The target was a transcriptional regulator of the HxlR family, a group of bacterial DNA-binding proteins. Its site spanned helices, strands and loops, and the starting design was a 65-residue minibinder with two helices.

Target sequence: MSKLKKDYVYPLDLGLDLIGGKWKLRILYHLTSGTKRFSELRKLLEGITEATLTVQLRELEGAHLIERKIYPEVPLKVEYSLSEYGMELKSVLADLCKWSKKYARENEINIH

Starting binder sequence: DDDDIYDEAYAYVMQELKPELDKFFEGGDGMDYEDFMERFSKEFDEAMKEYKKKFKKEKKKKKKK

The site ran from target Arg37 through the helical residues Phe38 to Glu59, then over the strands carrying Arg68 and Tyr80 and the loop containing Pro75 and Leu76. Each mutant was built on and compared with the best design so far, called the reference. All structures and binding effects here were computed, and only experiments could confirm them.

The first mutant, A11G with K59L, outperformed the starting design in silico and became the reference. Binder Ala11 had rested on target Leu76, whereas glycine only grazed Pro75 and Leu76. Binder Tyr12 shifted from Leu76 to Val74 and Pro75, and Gln15 picked up Leu76, although Asp4 lost its salt bridge to target Arg37. Removing the methyl group may have let the helix settle differently against this loop. Position 59 had no lasting target contact, but its contribution could not be separated.

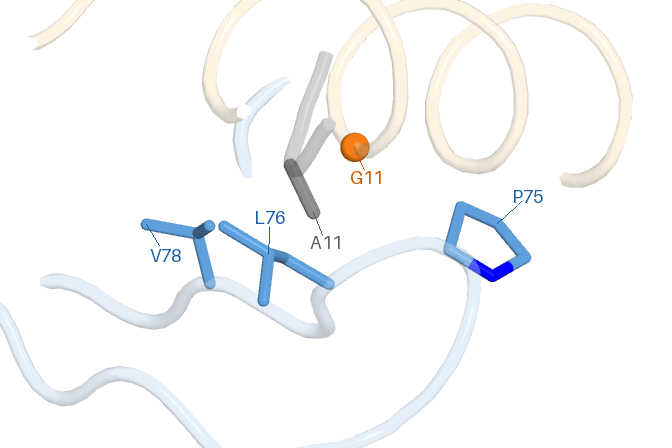
A11G beside target Pro75, Leu76 and Val78, with the old side chain in gray, the new one in orange and target residues in blue. Only one of the repeated predictions is pictured each time, with dashes for its possible hydrogen bonds; some don't hold up in repeat predictions, and the text doesn't count them.

Y12F, Q15S and D45E together underperformed the reference by a wide margin. Binder position 12 let go of target Val74 and Pro75, and the short Ser15 no longer reached Leu76. Glu45 escaped the repulsion between Asp45 and target Glu50, but also gave up a hydrogen bond to the Ala51 backbone. Even these fairly conservative substitutions therefore removed contacts on both helices.

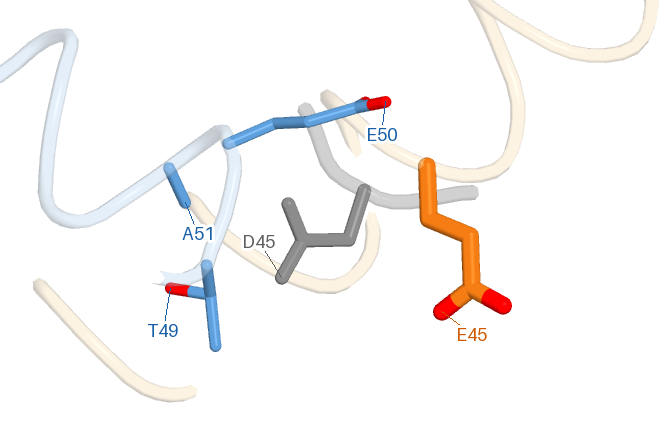
D45E near target Thr49, Glu50 and Ala51.

Pairing G11Y with F25D also underperformed heavily in silico. Binder Tyr11 reached target Ile70 and Leu76, while Tyr12 came off the loop. Phe25 had lain across target Val55, Arg58 and Glu59; aspartate instead formed a salt bridge with Arg58 and a backbone hydrogen bond to Lys3. Exposed polar links probably made a poor substitute for a buried ring, though crowding at position 11 may also have mattered.

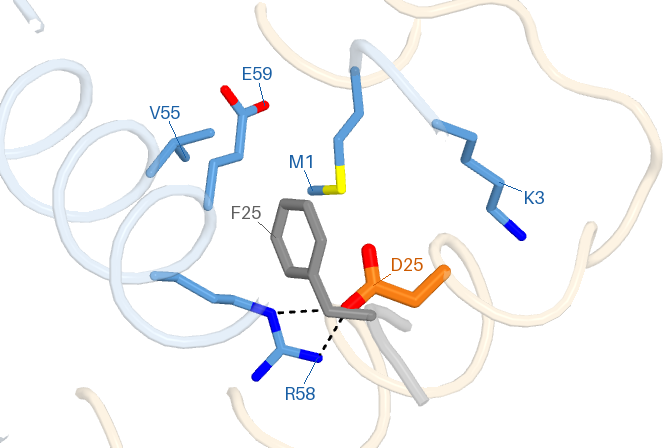
F25D with target Lys3, Val55, Arg58 and Glu59.

The D22E and E26L mutant fell far below the reference. Binder Asp22 and Glu26 had both paired with target Arg58. Glu22 kept its salt bridge and added packing, but Leu26 made no lasting contact, and Tyr12 again left the target loop. The result suggested that Arg58 was better served by acids on successive helical turns.

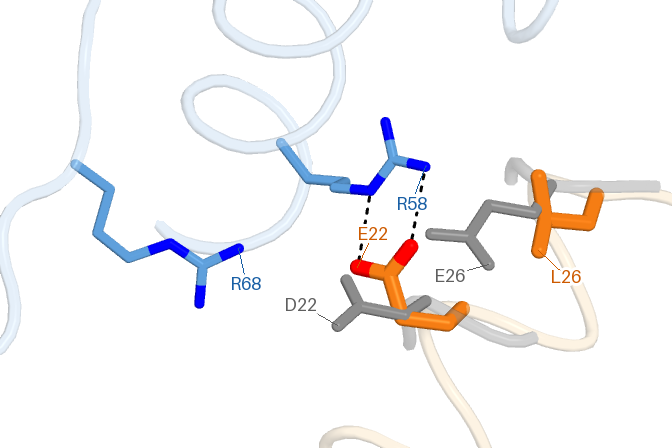
D22E and E26L near target Arg58 and Arg68.

With E8A, D22P and K52D, the design underperformed severely. No reliable bound arrangement emerged, so its contacts could not be read. In the reference, binder Glu8 touched target Pro75, Asp22 paired with Arg58, and Lys52 paired with Glu50. Proline could have disrupted the first helix, and Asp52 would have replaced an attraction with a like charge.

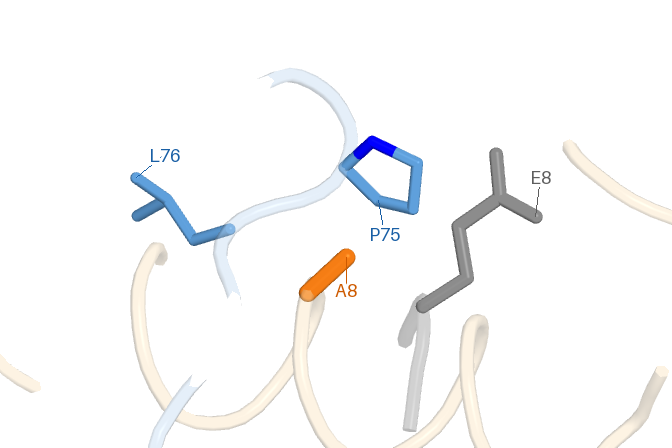
E8A beside target Pro75 and Leu76.

Y6T, M14Y and L21V matched the reference in silico and were not kept. Binder Thr6 touched target Phe38 and Ser39, where tyrosine had leaned on Arg42. Met14 had only brushed target Thr54 and Arg68, while Tyr14 packed against both and hydrogen-bonded to Arg68. Val21 preserved leucine's contact with Arg58. The gains may have been offset as binder Tyr12 left the loop and Lys18 left target Ile70.

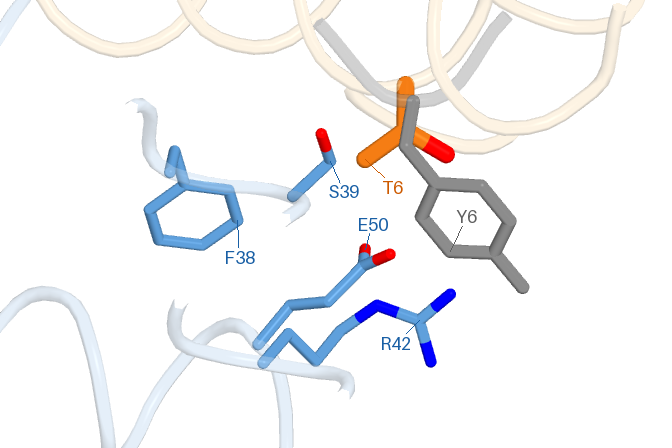
Y6T among target Phe38, Ser39, Arg42 and Glu50.

The combination of Y6L, F44Y and F55V outperformed the reference and replaced it. Binder Leu6 nestled among target Phe38, Ser39, Arg42 and Glu50, extending tyrosine's contact with Arg42. Tyr44 retained phenylalanine's packing on target Glu50, Ala51 and Thr54, and its hydroxyl added a hydrogen bond to Thr54. Position 55 stayed clear of the target. Both interface changes were plausible contributors, but neither was tested alone.

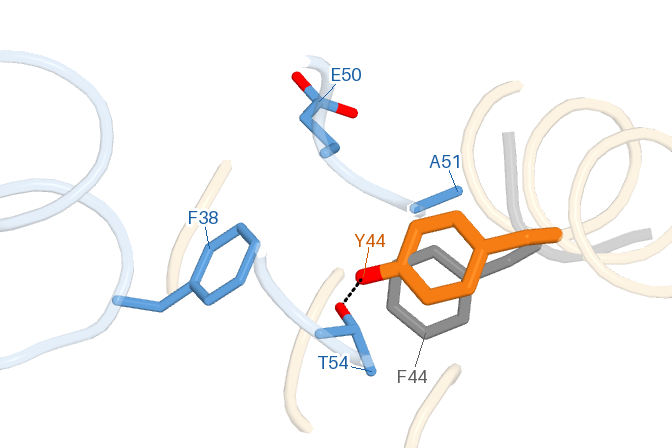
F44Y with target Phe38, Glu50, Ala51 and Thr54.

A large drop in silico followed G11W, F25Q and Y44F. Binder Trp11 covered target Ile70, Leu76 and Val78, but Tyr12 lost Pro75. Gln25 merely skimmed target Lys3 and Arg58, abandoning the patch the phenyl ring had covered. Phe44 kept its packing without the hydrogen bond to Thr54. As with tyrosine at position 11, added bulk on the loop did not rescue a design lacking Phe25.

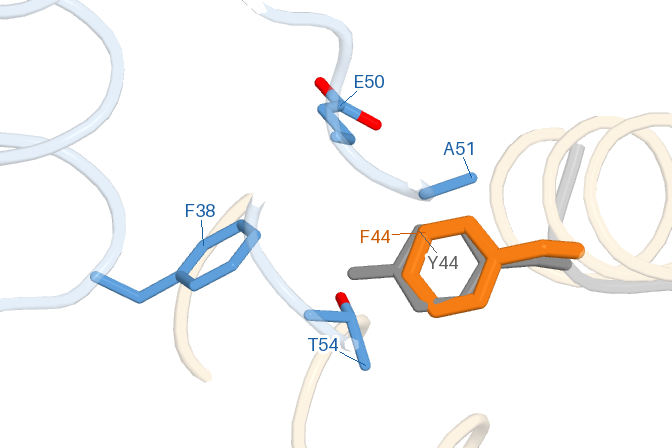
Y44F against target Phe38, Glu50, Ala51 and Thr54.

Y10Q with K18E underperformed by a long way. Binder Tyr10 had packed against target Phe38, Thr54 and Val78 and hydrogen-bonded to Tyr80; glutamine retained only Phe38. Glu18 turned an unfavorable like-charge approach to target Arg68 into a salt bridge. That apparent improvement was probably outweighed by emptying the tyrosine's pocket.

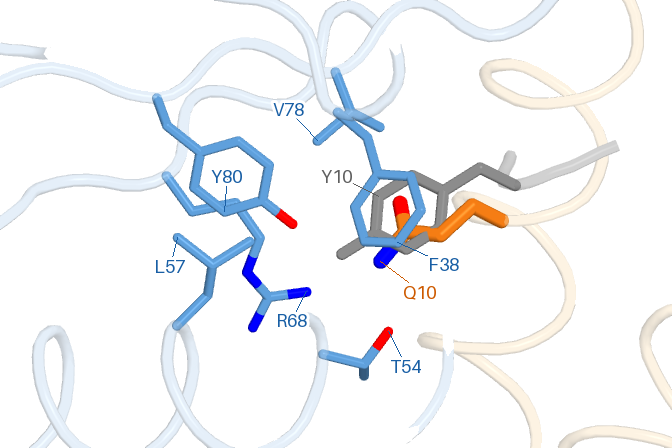
Y10Q among target Phe38, Thr54, Arg68, Val78 and Tyr80.

The mutant carrying Y10V and Q15L likewise underperformed, though less steeply. Binder Val10 touched only target Phe38, while Leu15 stayed on Leu76 as glutamine had. Valine supplied a greasy surface but lacked the length and hydroxyl needed to reach Tyr80, making position 10 the likelier source of the loss.

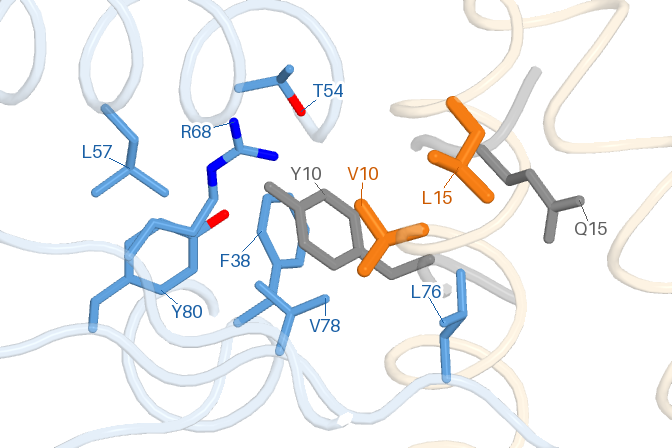
Y10V and Q15L with target Phe38, Thr54, Leu76, Val78 and Tyr80.

M14H, F24Y and Y33E left the design underperforming in silico. Binder His14 gained packing and a hydrogen bond at target Arg68, and position 24 remained off the interface. Tyr33 had touched target Met1 and hydrogen-bonded to Glu59. Glutamate lost both interactions and put a negative charge beside Glu59, the most evident liability of the set.

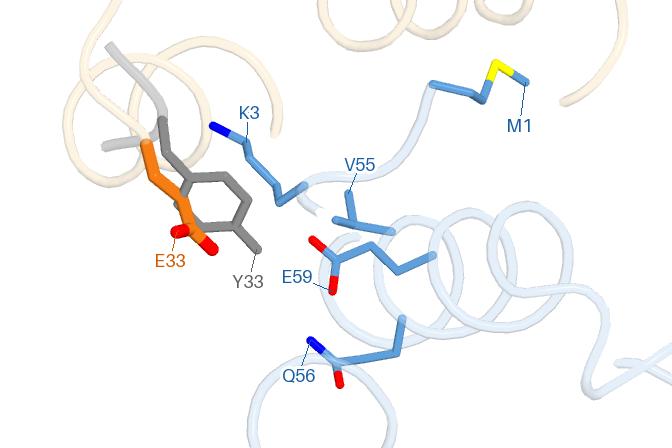
Y33E near target Met1, Val55 and Glu59.

Introducing D3E, L6E and M14G produced a mutant that underperformed markedly. Binder Glu3 preserved aspartate's contacts with target Ser39 and Lys43. Glu6 still touched Phe38 and Ser39 and formed a salt bridge with Arg42, but it also sat near the acidic target Glu50. Gly14 lost methionine's light contacts and may have loosened the helix. The mixed charges around position 6 seemed to suit a neutral side chain better.

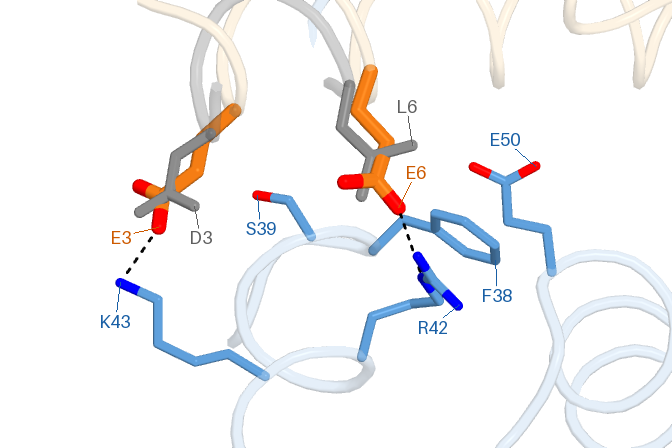
L6E and D3E beside target Phe38, Ser39, Arg42, Lys43 and Glu50.

F25W and Y44A jointly underperformed the reference by a large amount. Binder Trp25 held on to target Arg58 and Glu59 but missed Val55, and neighboring Glu26 lost its salt bridge to Arg58. Ala44 touched only target Ala51, forfeiting tyrosine's contacts with Glu50 and Thr54. A larger ring apparently fitted one patch less well while a small side chain left the other uncovered.

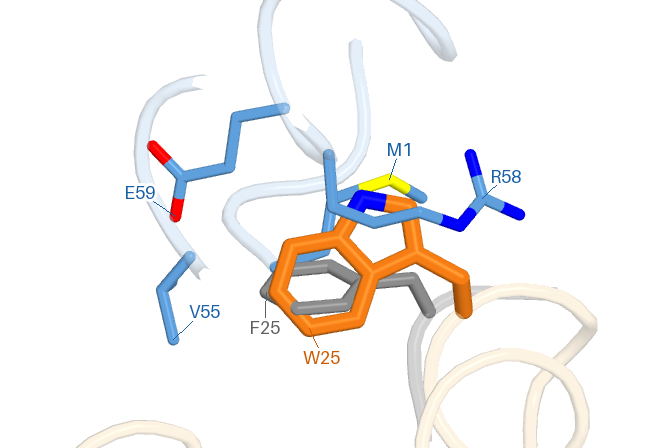
F25W over target Met1, Val55, Arg58 and Glu59.

The G11Y, K18Y and F25N mutant underperformed too. Binder Tyr11 packed on target Ile70, Leu76 and Val78, and Tyr18 exchanged the repulsion from Arg68 for packing on Arg58. Asn25 offered only a main-chain hydrogen bond to target Lys3, and the links from binder Glu26 to Arg58 and Tyr33 to Glu59 disappeared. Tyr18 may have partly compensated for the missing ring.

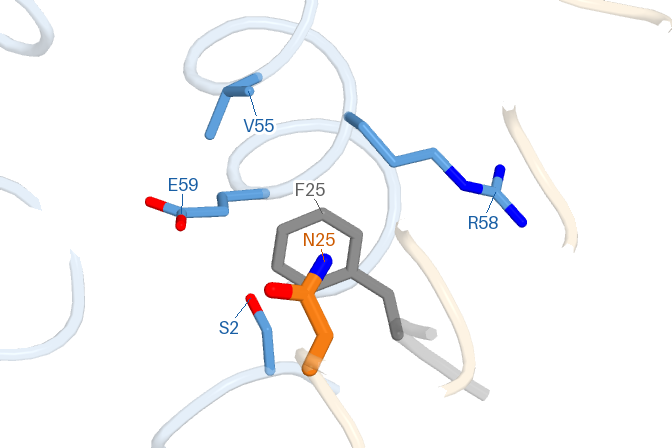
F25N near target Ser2, Val55, Arg58 and Glu59.

Y10T combined with K52P underperformed sharply in silico. Like glutamine and valine before it, binder Thr10 kept only target Phe38 from the tyrosine's contacts. Pro52 removed the salt bridge to target Glu50 and could have kinked the second helix. Either mutation might have accounted for much of the drop.

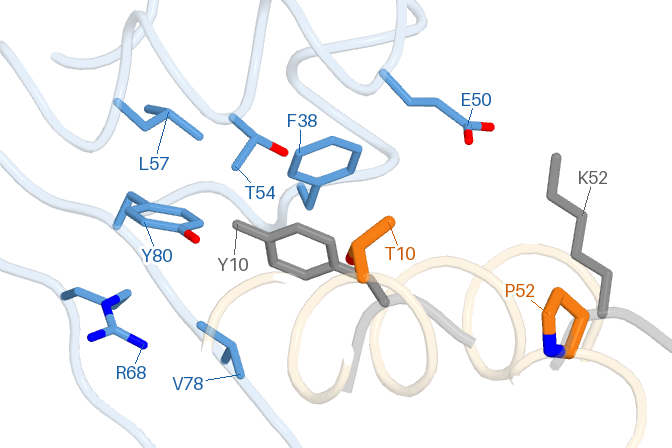
Y10T and K52P with target Phe38, Glu50, Thr54, Val78 and Tyr80.

Q15L with K18R performed on a par with the reference, which stayed in place. Binder Leu15 again preserved the contact with target Leu76. Arg18 found a salt bridge to target Glu61, but lay close to Arg58 as well as Arg68, so attraction and repulsion may have cancelled. This tolerance of Leu15 also pointed toward Y10V as the cause of the loss in their shared mutant.

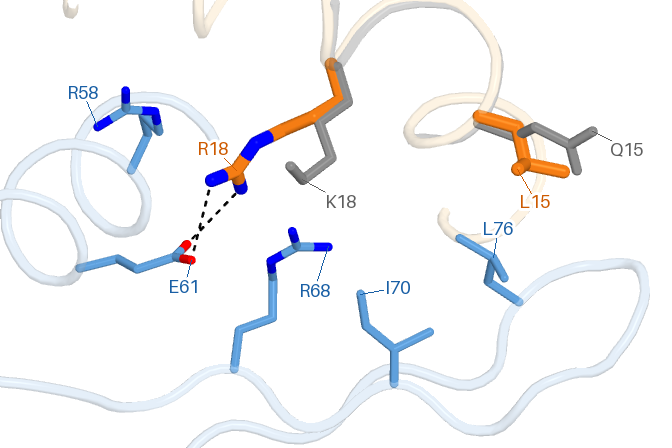
K18R and Q15L near target Arg58, Glu61, Arg68 and Leu76.

L6F, K18R and L21H underperformed drastically, and the model could not place the binder with confidence. Previously, binder Leu6 had sat among target Phe38, Ser39, Arg42 and Glu50, and Leu21 had packed on Arg58. Arg18 had been tolerated with Leu15, which cast suspicion on the other mutations. Yet position 6 had started as an aromatic, so size alone was no explanation, and the cause remained unresolved.

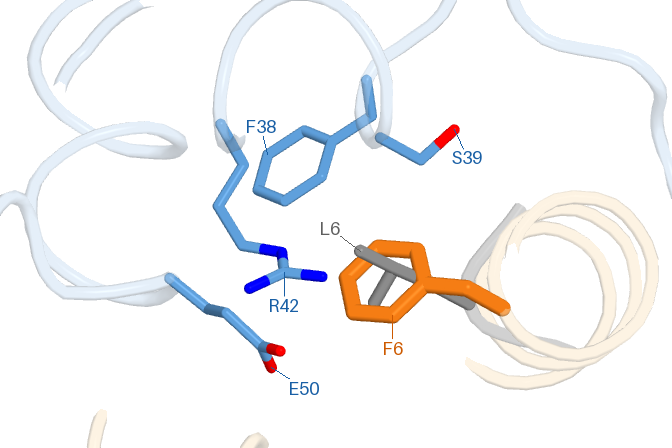
L6F beside target Phe38, Ser39, Arg42 and Glu50.

The best design overall carried A11G and K59L together with Y6L, F44Y and F55V. It far outperformed the starting design in silico, with a confidently predicted interface.

Final binder sequence: DDDDILDEAYGYVMQELKPELDKFFEGGDGMDYEDFMERFSKEYDEAMKEYKKKVKKELKKKKKK

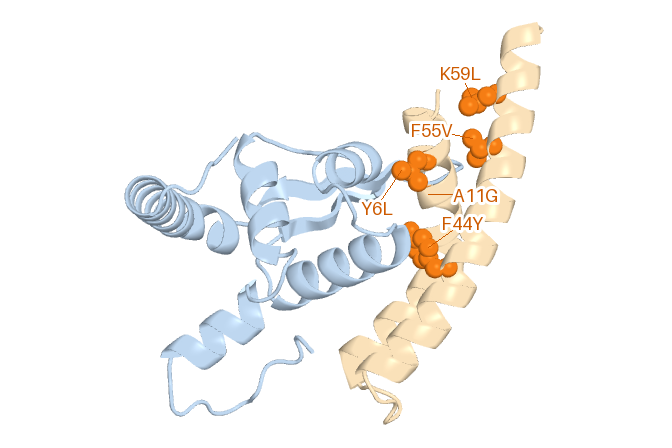
The whole final complex, with the target in pale blue, the binder in pale orange and side chains that differ from the start as orange spheres.

Because the mutations came in groups, the preferences at single positions remained inferences. The predictions favored an interface built on binder aromatics: Tyr10 between target Phe38, Thr54 and Val78 with its hydroxyl on Tyr80, Phe25 across Val55, Arg58 and Glu59, and Tyr44 over Glu50, Ala51 and Thr54. They also favored a neutral leucine at binder position 6, glycine at 11 beside the Pro75 loop, and tyrosine at 33 facing target Glu59. Around these, the best model kept complementary charges, with binder Asp3 at target Lys43, Asp7 at Arg37, Asp22 and Glu26 at Arg58, and Lys52 at Glu50.

Binder positions 14, 15 and 18 appeared more accommodating. The predictions disfavored designs that shortened Tyr10, replaced Phe25, put bulky rings at position 11, introduced acids facing target Glu50 or Glu59, or placed proline within a helix. New salt bridges did not make up for lost aromatic packing in the mutants that made that trade.